User: The target is the secondary thiamine-phosphate synthase enzyme from Candidatus Desantisbacteria.

Target sequence: MYSTLSVSTHKKEELVEVTDLVEKIVVEANIENGICIVYAPHTTCGLIINENADPTVCKDIISGLNKFLPHDALREFMHAEGNSPAHIKASLVGQYQVLLIENAKIVLGTWQGIFLAEFDGPRERKVLVKVIKE

Starting nanobody, numbered sequentially: QVQLQESGGGLVQAGGSLRLSCAASGTIDSIDFNGWYRQAPGKERELVAGIDRNGVRLYADSVKSRFTISRDNAKNTVYLQMNSLKPEDTAVYYCAAFYRGGGTKEYWGQGTQVTVSS

Computed backbone of the complex, before any changes:
Amino acid sequence: MYSTLSVSTHKKEELVEVTDLVEKIVVEANIENGICIVYAPHTTCGLIINENADPTVCKDIISGLNKFLPHDALREFMHAEGNSPAHIKASLVGQYQVLLIENAKIVLGTWQGIFLAEFDGPRERKVLVKVIKE
Amino acid sequence: QVQLQESGGGLVQAGGSLRLSCAASGTIDSIDFNGWYRQAPGKERELVAGIDRNGVRLYADSVKSRFTISRDNAKNTVYLQMNSLKPEDTAVYYCAAFYRGGGTKEYWGQGTQVTVSS
């Protein structure tokens, strides 16, 4: 059994924090210890854990990835849709995260948040959340 | 400090629709998460739908595709559009607001009765 989050993205590339709803799912599951899996069943977005205290970090992550692989770089890619940079970035960050549950809460560091990383928006995205009791 | 006022409940025939509203007032800081919960007689309170400050939404499986949560930040009001209502949706519906700034705080409304008859 898993829960589904609905995320509307509004830019070509952006990070959308989903921490609060993931935490709510874990609290409602009411398990003391275990594992929380978050999974984006998409090929052009991913999931990362990074800083949620200073919003410029999210902006710099997008800017940095675009210096490595600009989102409009089409030269020498064969994919007909022309969005190979999004597929590659999604593969680099990955589509899932595994989090520990302790004392009925997700274990996150002071600065950590969970983000859907959109690389080919705007789109309607899903994030699946599964809680596994220890 | 924060007060939540539900409205829009009532009696409706199966297959009908209702729109619940939850207006927040008082000393409101930014609310991180809004939720609609329901409690039927003899059952535990359950989360029906939630929405966070980023517009990320969550629905219980039993109401997915029939219910829609939305928020008007200018009015500090959260809505629950309930379509294709079934007798099983009969319950007291509570809105909740959660603020996670310097600590977790929960605010609950008094509830509004929704009754779905055949």
């Amino acid at each position: 059994m898993y829960s589904t989050l609905s995320v509307s993205t509004h830019k070509k590339e952006e990070l959308v924090e989903v921490t609060d709803l993931v935490e709510k799912i874990v609290v409602e599951a009411n398990i003391e210890n275990g594992i929380c899996i978050v999974y984006a069943p998409h090929t052009t977005c991913g999931l990362i854990i990074n800083e949620n205290a200073d919003p410029t970090v999210c902006k710099d992550i997008i800017s940095g990835l675009n210096k490595f692989l600009p989102h409009d770089a089409l030269r020498e890619f064969m994919h007909a849709e022309g969005n190979s940079p999004a597929h590659i970035k999604a593969s680099l960050v990955g589509q899932y995260q595994v989090l520990l549950i302790e004392n009925a809460k997700i274990v996150l560091g002071t600065w950590q948040g969970i983000f859907l990383a959109e690389f080919d928006g705007p789109r309607e995205r899903k994030v699946l959340v599964k809680v596994i009791k220890e | 400090q924060v007060q939540l006022q539900e409205s829009g409940g009532g009696l409706v025939q199966a297959g009908g629709s209702l729109r619940l509203s939850c207006a927040a007032s008082g000393t409101i800081d930014s609310i991180d998460f809004n939720g609609w919960y329901r409690q039927a007689p003899g059952k535990e309170r359950e989360l029906v739908a939630g929405i966070d400050r980023n517009g990320v939404r969550l629905y219980a499986d039993s109401v997915k595709s029939r219910f829609t949560i939305s928020r008007d930040n200018a009015k500090n009001t959260v809505y629950l559009q309930m379509n294709s209502l079934k007798p099983e949706d009969t319950a007291v519906y509570y809105c909740a607001a959660f603020y996670r700034g310097g600590g977790t705080k929960e605010y609950w409304g008094q509830g509004t009765q929704v009754t779905v008859s055949s």

All structures and outcomes here are computed predictions, not measurements.

The first mutant combines R53→K and R57→T in the binder's CDR2. What happens?

Model: R53 has no steady target contact. R57 packs against the target's S6 and pairs with its backbone, hydrogen-bonds to S8 and forms a salt bridge with E124. Predicted binding is much weaker, so the starting sequence remains the working design. The mutant cannot be placed reliably on the target. Losing the reach and charge of R57 is the likelier cause, though the replacements are not separated.

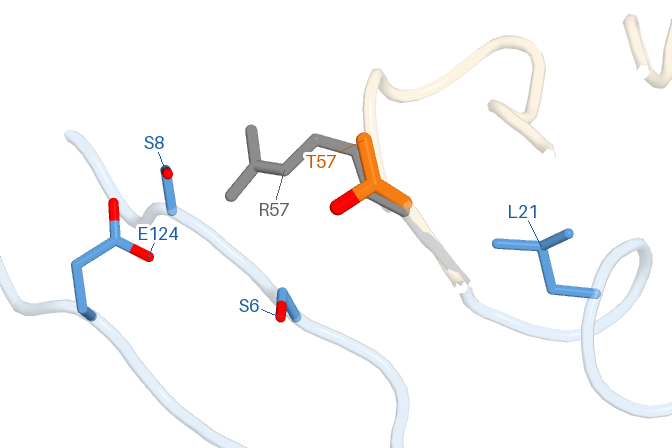
R57→T overlaid on the earlier pose near target S6, S8 and E124, with the old side chain gray, the new one orange and target residues blue. Dashes in these pictures mark polar contacts in a single prediction; only those that persist from model to model count as bonds in the text.

User: What about V56→Y?

Model: V56, in CDR2, sits against the target's hydrophobic L5, V7, V18 and L21. Tyrosine is expected to hurt badly and is dropped. No dependable bound structure emerges, probably because a site that suits compact valine cannot accommodate a large ring.

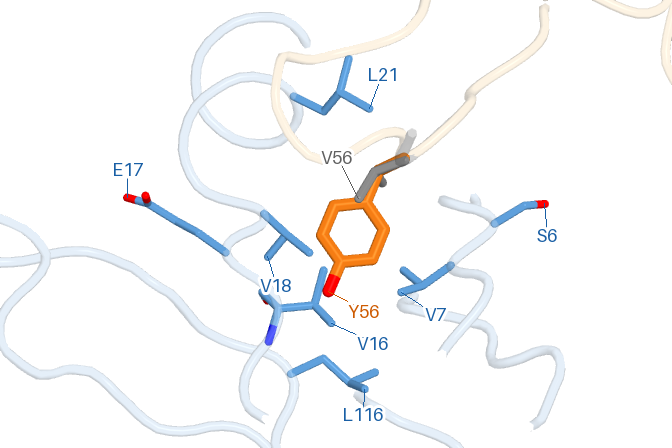
V56→Y overlaid on the earlier pose, among target V7, V18 and L21.

User: And D52→G with R57→F?

Model: D52, also in CDR2, rests on target L21, while R57 engages target S6, S8 and E124. Predicted binding is far weaker, and neither replacement stays. The binding geometry becomes uncertain. Glycine may loosen the loop, and phenylalanine cannot make arginine's polar side-chain contacts, so either could be responsible.

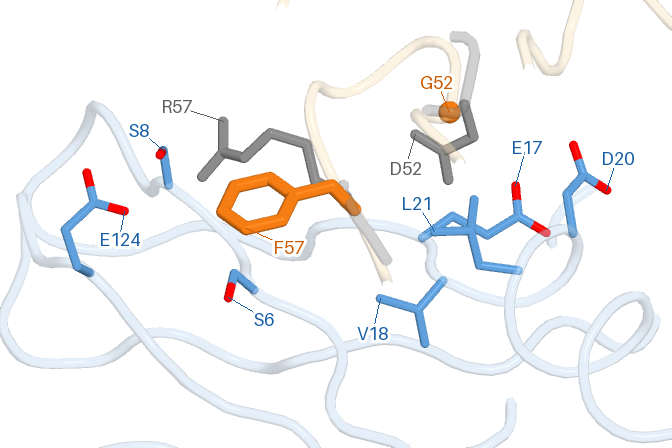
R57→F and D52→G with target S6, S8, L21 and E124.

User: What does N34→T do?

Model: N34, in CDR1, makes no consistent contact with the target. The replacement is expected to help greatly, and this mutant becomes the working design. T34 has no steady contact either, but the interface shifts. Binder L47 now packs against target E28 and bonds to it through its backbone, and binder Y59 pairs backbones with target T4. Binder Y37 and N54 lose hydrogen bonds to target K24 and E17, respectively, and V56 leaves target L5. The benefit seems indirect, perhaps through threonine's preference for an extended backbone.

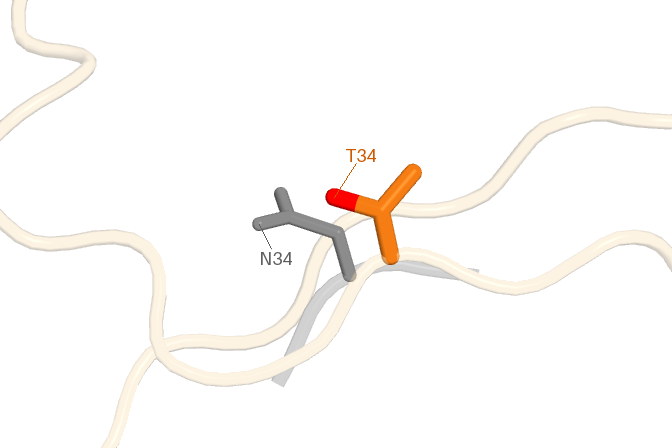
N34→T, with no target residue close enough to draw.

User: How does R57→Y fare?

Model: R57 still contacts target S6, S8 and E124. With tyrosine, predicted binding is much weaker, so arginine stays. Y57 preserves the S6 contacts but loses the S8 hydrogen bond and E124 salt bridge, which probably explains much of the cost. Elsewhere, the binder's N54 and V56 recover their earlier contacts, while L47 and Y59 lose their backbone bonds.

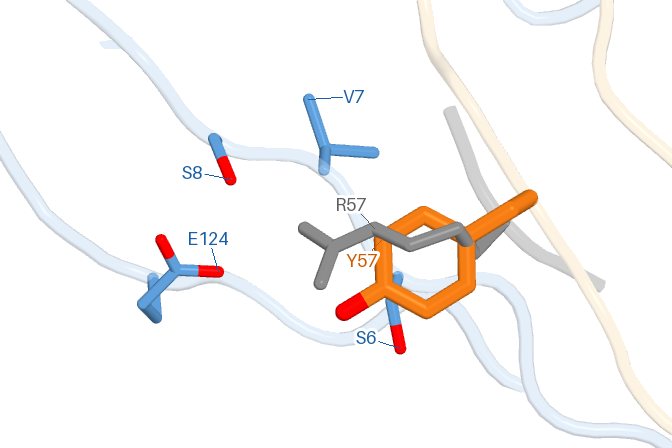
R57→Y beside target S6, S8 and E124.

User: Suppose D32→W, D52→Y and R100→I come together?

Model: D32 in CDR1 lies near the like-charged target D20, D52 touches target L21, and R100 in CDR3 forms a salt bridge with target D20. The combination is expected to hurt severely and is discarded. No reliable complex is predicted. Two bulky rings and a lost positive charge are all plausible causes.

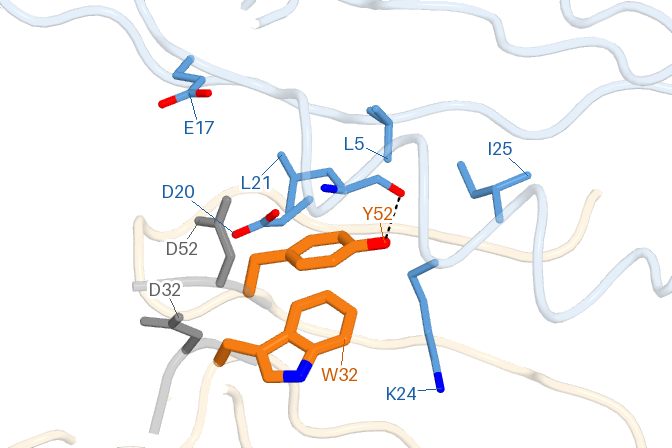
D52→Y and D32→W with target D20, L21 and K24.

User: What about D32→S with F33→V?

Model: In CDR1, D32 is close to target D20, and F33 lies against target L21 and K24. Predicted binding is stronger, and both replacements enter the working design. S32 rests against target D20, and V33 against D20 and L21. Binder Y37 gains hydrogen bonds to target K24 and E28, and N54 to the backbone of target E17, although binder L47 and Y59 lose their backbone bonds. Relief of charge repulsion may help, as may the smaller residue at 33, but their shares are unknown.

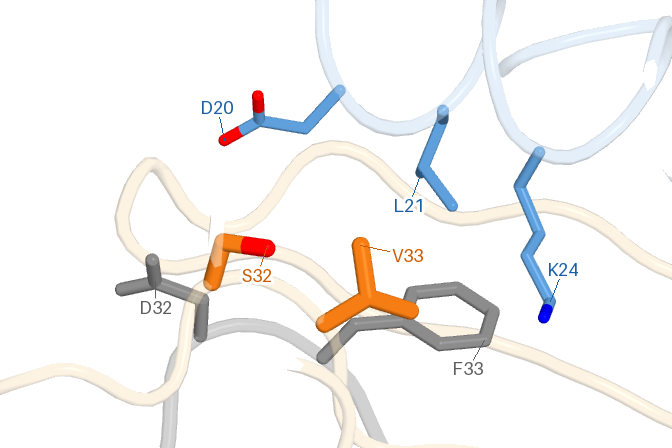
F33→V and D32→S beside target D20, L21 and K24.

User: How about S32→D, G50→H and L58→Q?

Model: S32 contacts target D20. In CDR2, G50 only grazes target L21, and L58 nestles against target L5, L21 and I25. This mutant's predicted binding is far weaker, so the working design stands. Its placement is unresolved. Aspartate could restore repulsion, histidine could crowd the interface, and glutamine brings a polar group to a hydrophobic patch.

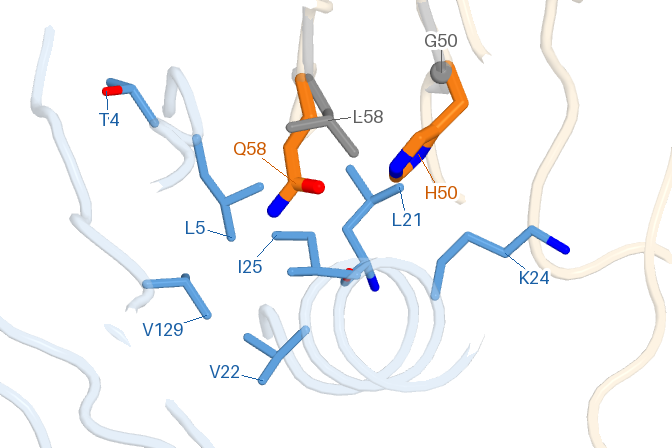
L58→Q and G50→H overlaid on the earlier pose, near target L5, L21 and I25.

User: In CDR3, what comes of F98→W, Y99→V and G102→P?

Model: F98 leans on target K24, while Y99 and G102 have no lasting target contacts. Together the replacements are expected to help, and all are carried forward. W98 covers target E23 as well as K24, whereas V99 and P102 still lack steady contacts. Binder R100 adds packing and a salt bridge with target E23, and the backbone of binder G101 bonds to target K105. A broader ring and a stiffer loop may both contribute, but no replacement can take the credit alone.

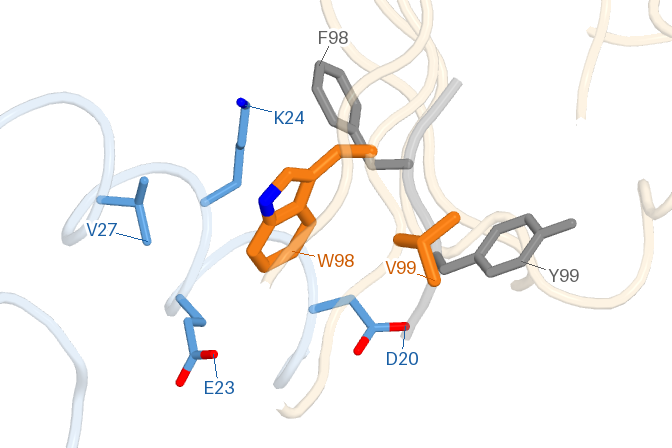
F98→W and Y99→V with target E23, K24 and V27.

User: And D52→R with V56→L?

Model: D52 touches target L21, and V56 fits among target L5, V7, V18 and L21. The pair is expected to hurt greatly and is not kept. No trustworthy bound arrangement is found. Both side chains grow, so crowding around target L21 is plausible, though the charge reversal may also matter.

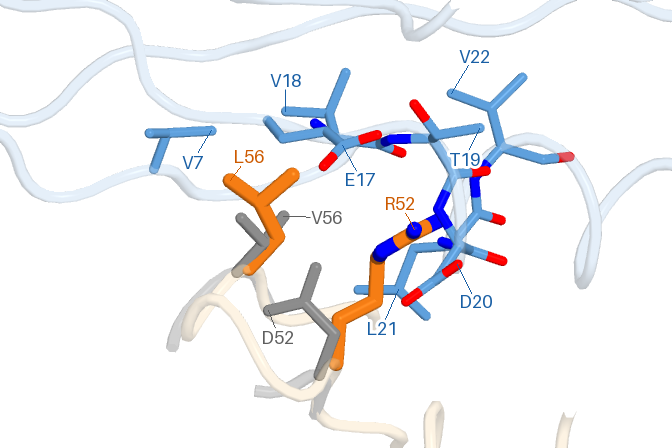
V56→L and D52→R overlaid on the earlier pose, near target V7, V18 and L21.

User: What does E106→D do?

Model: E106, in CDR3, forms a salt bridge with target K24 but also sits near the negative target E28. Predicted binding is essentially unchanged, and the working design keeps glutamate. The shorter D106 only brushes K24. Losing an attraction and a repulsion together may roughly cancel out.

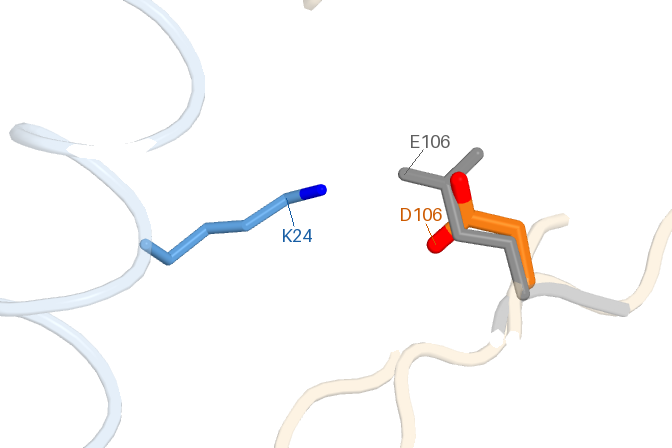
E106→D beside target K24.

User: What about L58→W?

Model: L58 lies against target L5, L21 and I25. Predicted binding is weaker, so leucine stays. W58 keeps those partners and adds packing and a hydrogen bond with target S3. However, binder R100 loses its packing against target D20 and E23, and G101 its bond to target K105. The large ring may shift the binder enough to loosen CDR3.

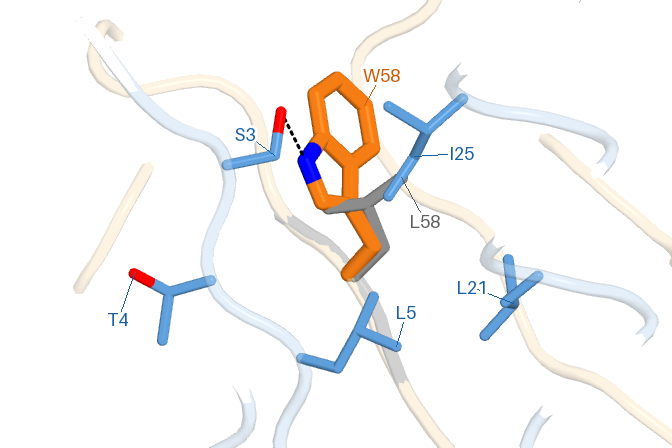
L58→W with target S3, L5, L21 and I25.

User: How does D52→Y fare alone?

Model: D52 rests against target L21. Tyrosine is expected to hurt badly and is set aside. The mutant has no convincing bound position, so this replacement is disruptive even without its earlier companions. The ring may not fit, or aspartate may support the shape of CDR2, which would also be consistent with the glycine and arginine mutants.

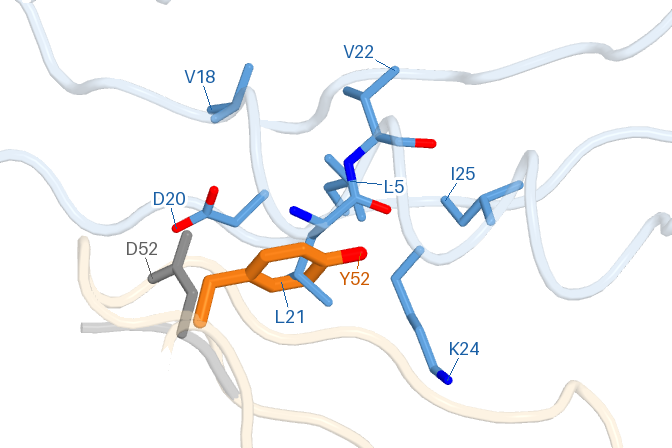
D52→Y overlaid on the earlier pose, near target D20, L21 and K24.

User: What happens with S32→K and R57→Y?

Model: S32 touches target D20, and R57 engages target S6, S8 and E124. Predicted binding is weaker, and neither is adopted. K32 keeps the D20 contact and forms a salt bridge with target E23, but binder R100 loses its bridge to D20 and its packing against both acids, suggesting competition. Y57 retains target S6, loses S8 and trades the E124 salt bridge for a hydrogen bond.

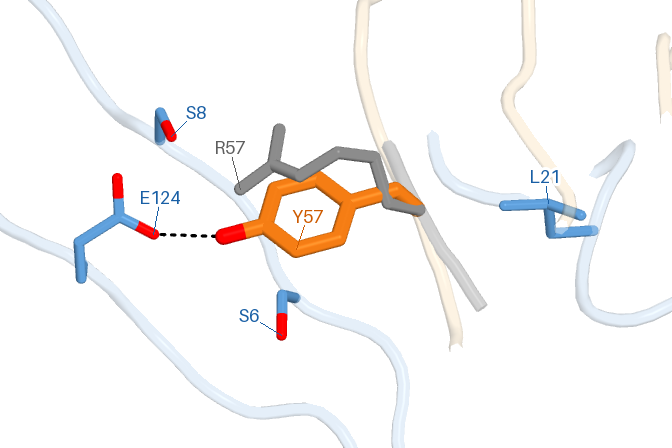
R57→Y with target S6, S8, L21 and E124.

User: And R57→Y alone in this working design?

Model: R57 has the same target partners, S6, S8 and E124. The replacement is expected to hurt, so arginine remains. Y57 again holds S6 and hydrogen-bonds to E124, without the S8 bond or the salt bridge. The penalty is smaller than in the earlier working design, possibly because that hydrogen bond partly compensates.

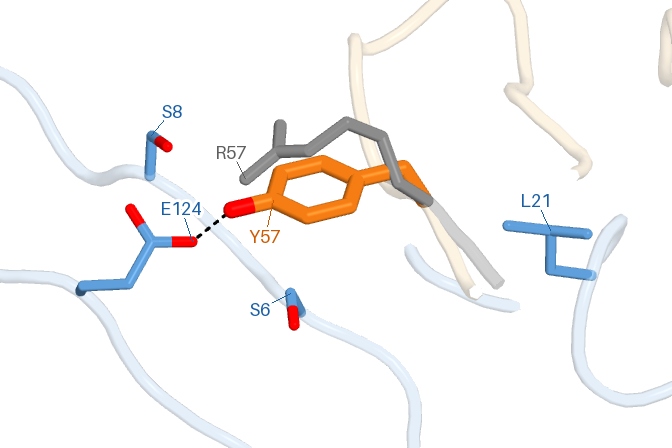
R57→Y near target S6, S8 and E124.

User: Which design comes out best, and what does this target want?

Model: The best carries D32→S, F33→V, N34→T, F98→W, Y99→V and G102→P. Its interface is confidently modelled, and predicted binding is much stronger than at the start.

Its sequence: QVQLQESGGGLVQAGGSLRLSCAASGTIDSISVTGWYRQAPGKERELVAGIDRNGVRLYADSVKSRFTISRDNAKNTVYLQMNSLKPEDTAVYYCAAWVRGPGTKEYWGQGTQVTVSS

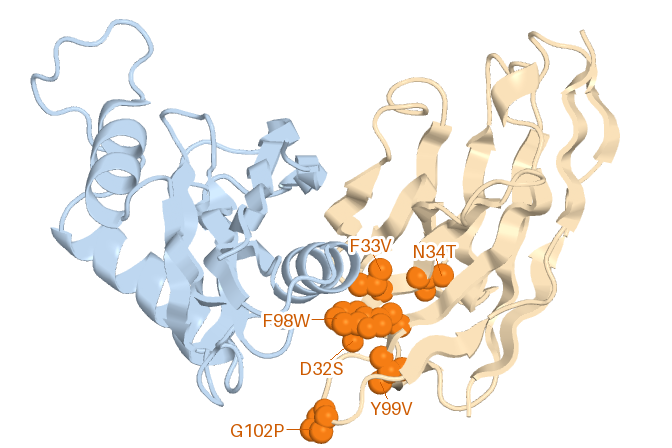
The final complex, with the target pale blue, the binder pale orange and side chains that differ from the start as orange spheres.

The predictions favor modest aliphatic side chains, the binder's V56 and L58, on the target's hydrophobic patch of L5, V7, V18, L21 and I25. Beside them, they favor aspartate at binder position 52 and arginine at 57, which pairs backbones with target S6 while reaching S8 and E124.

Along the target's charged helix, the favored binder offers R100 to D20 and E23, and Y37 to K24 and E28. Small, neutral S32 and V33 are preferred as a pair, and W98, V99 and P102 as a group. Threonine at binder position 34 brings a large predicted gain without steady target contact.

The predictions argue against large rings at binder positions 52, 56 and 58, against giving up R57 and, less certainly, against a charge at 32. A new local contact, as W58 shows, can come at the expense of others across the interface.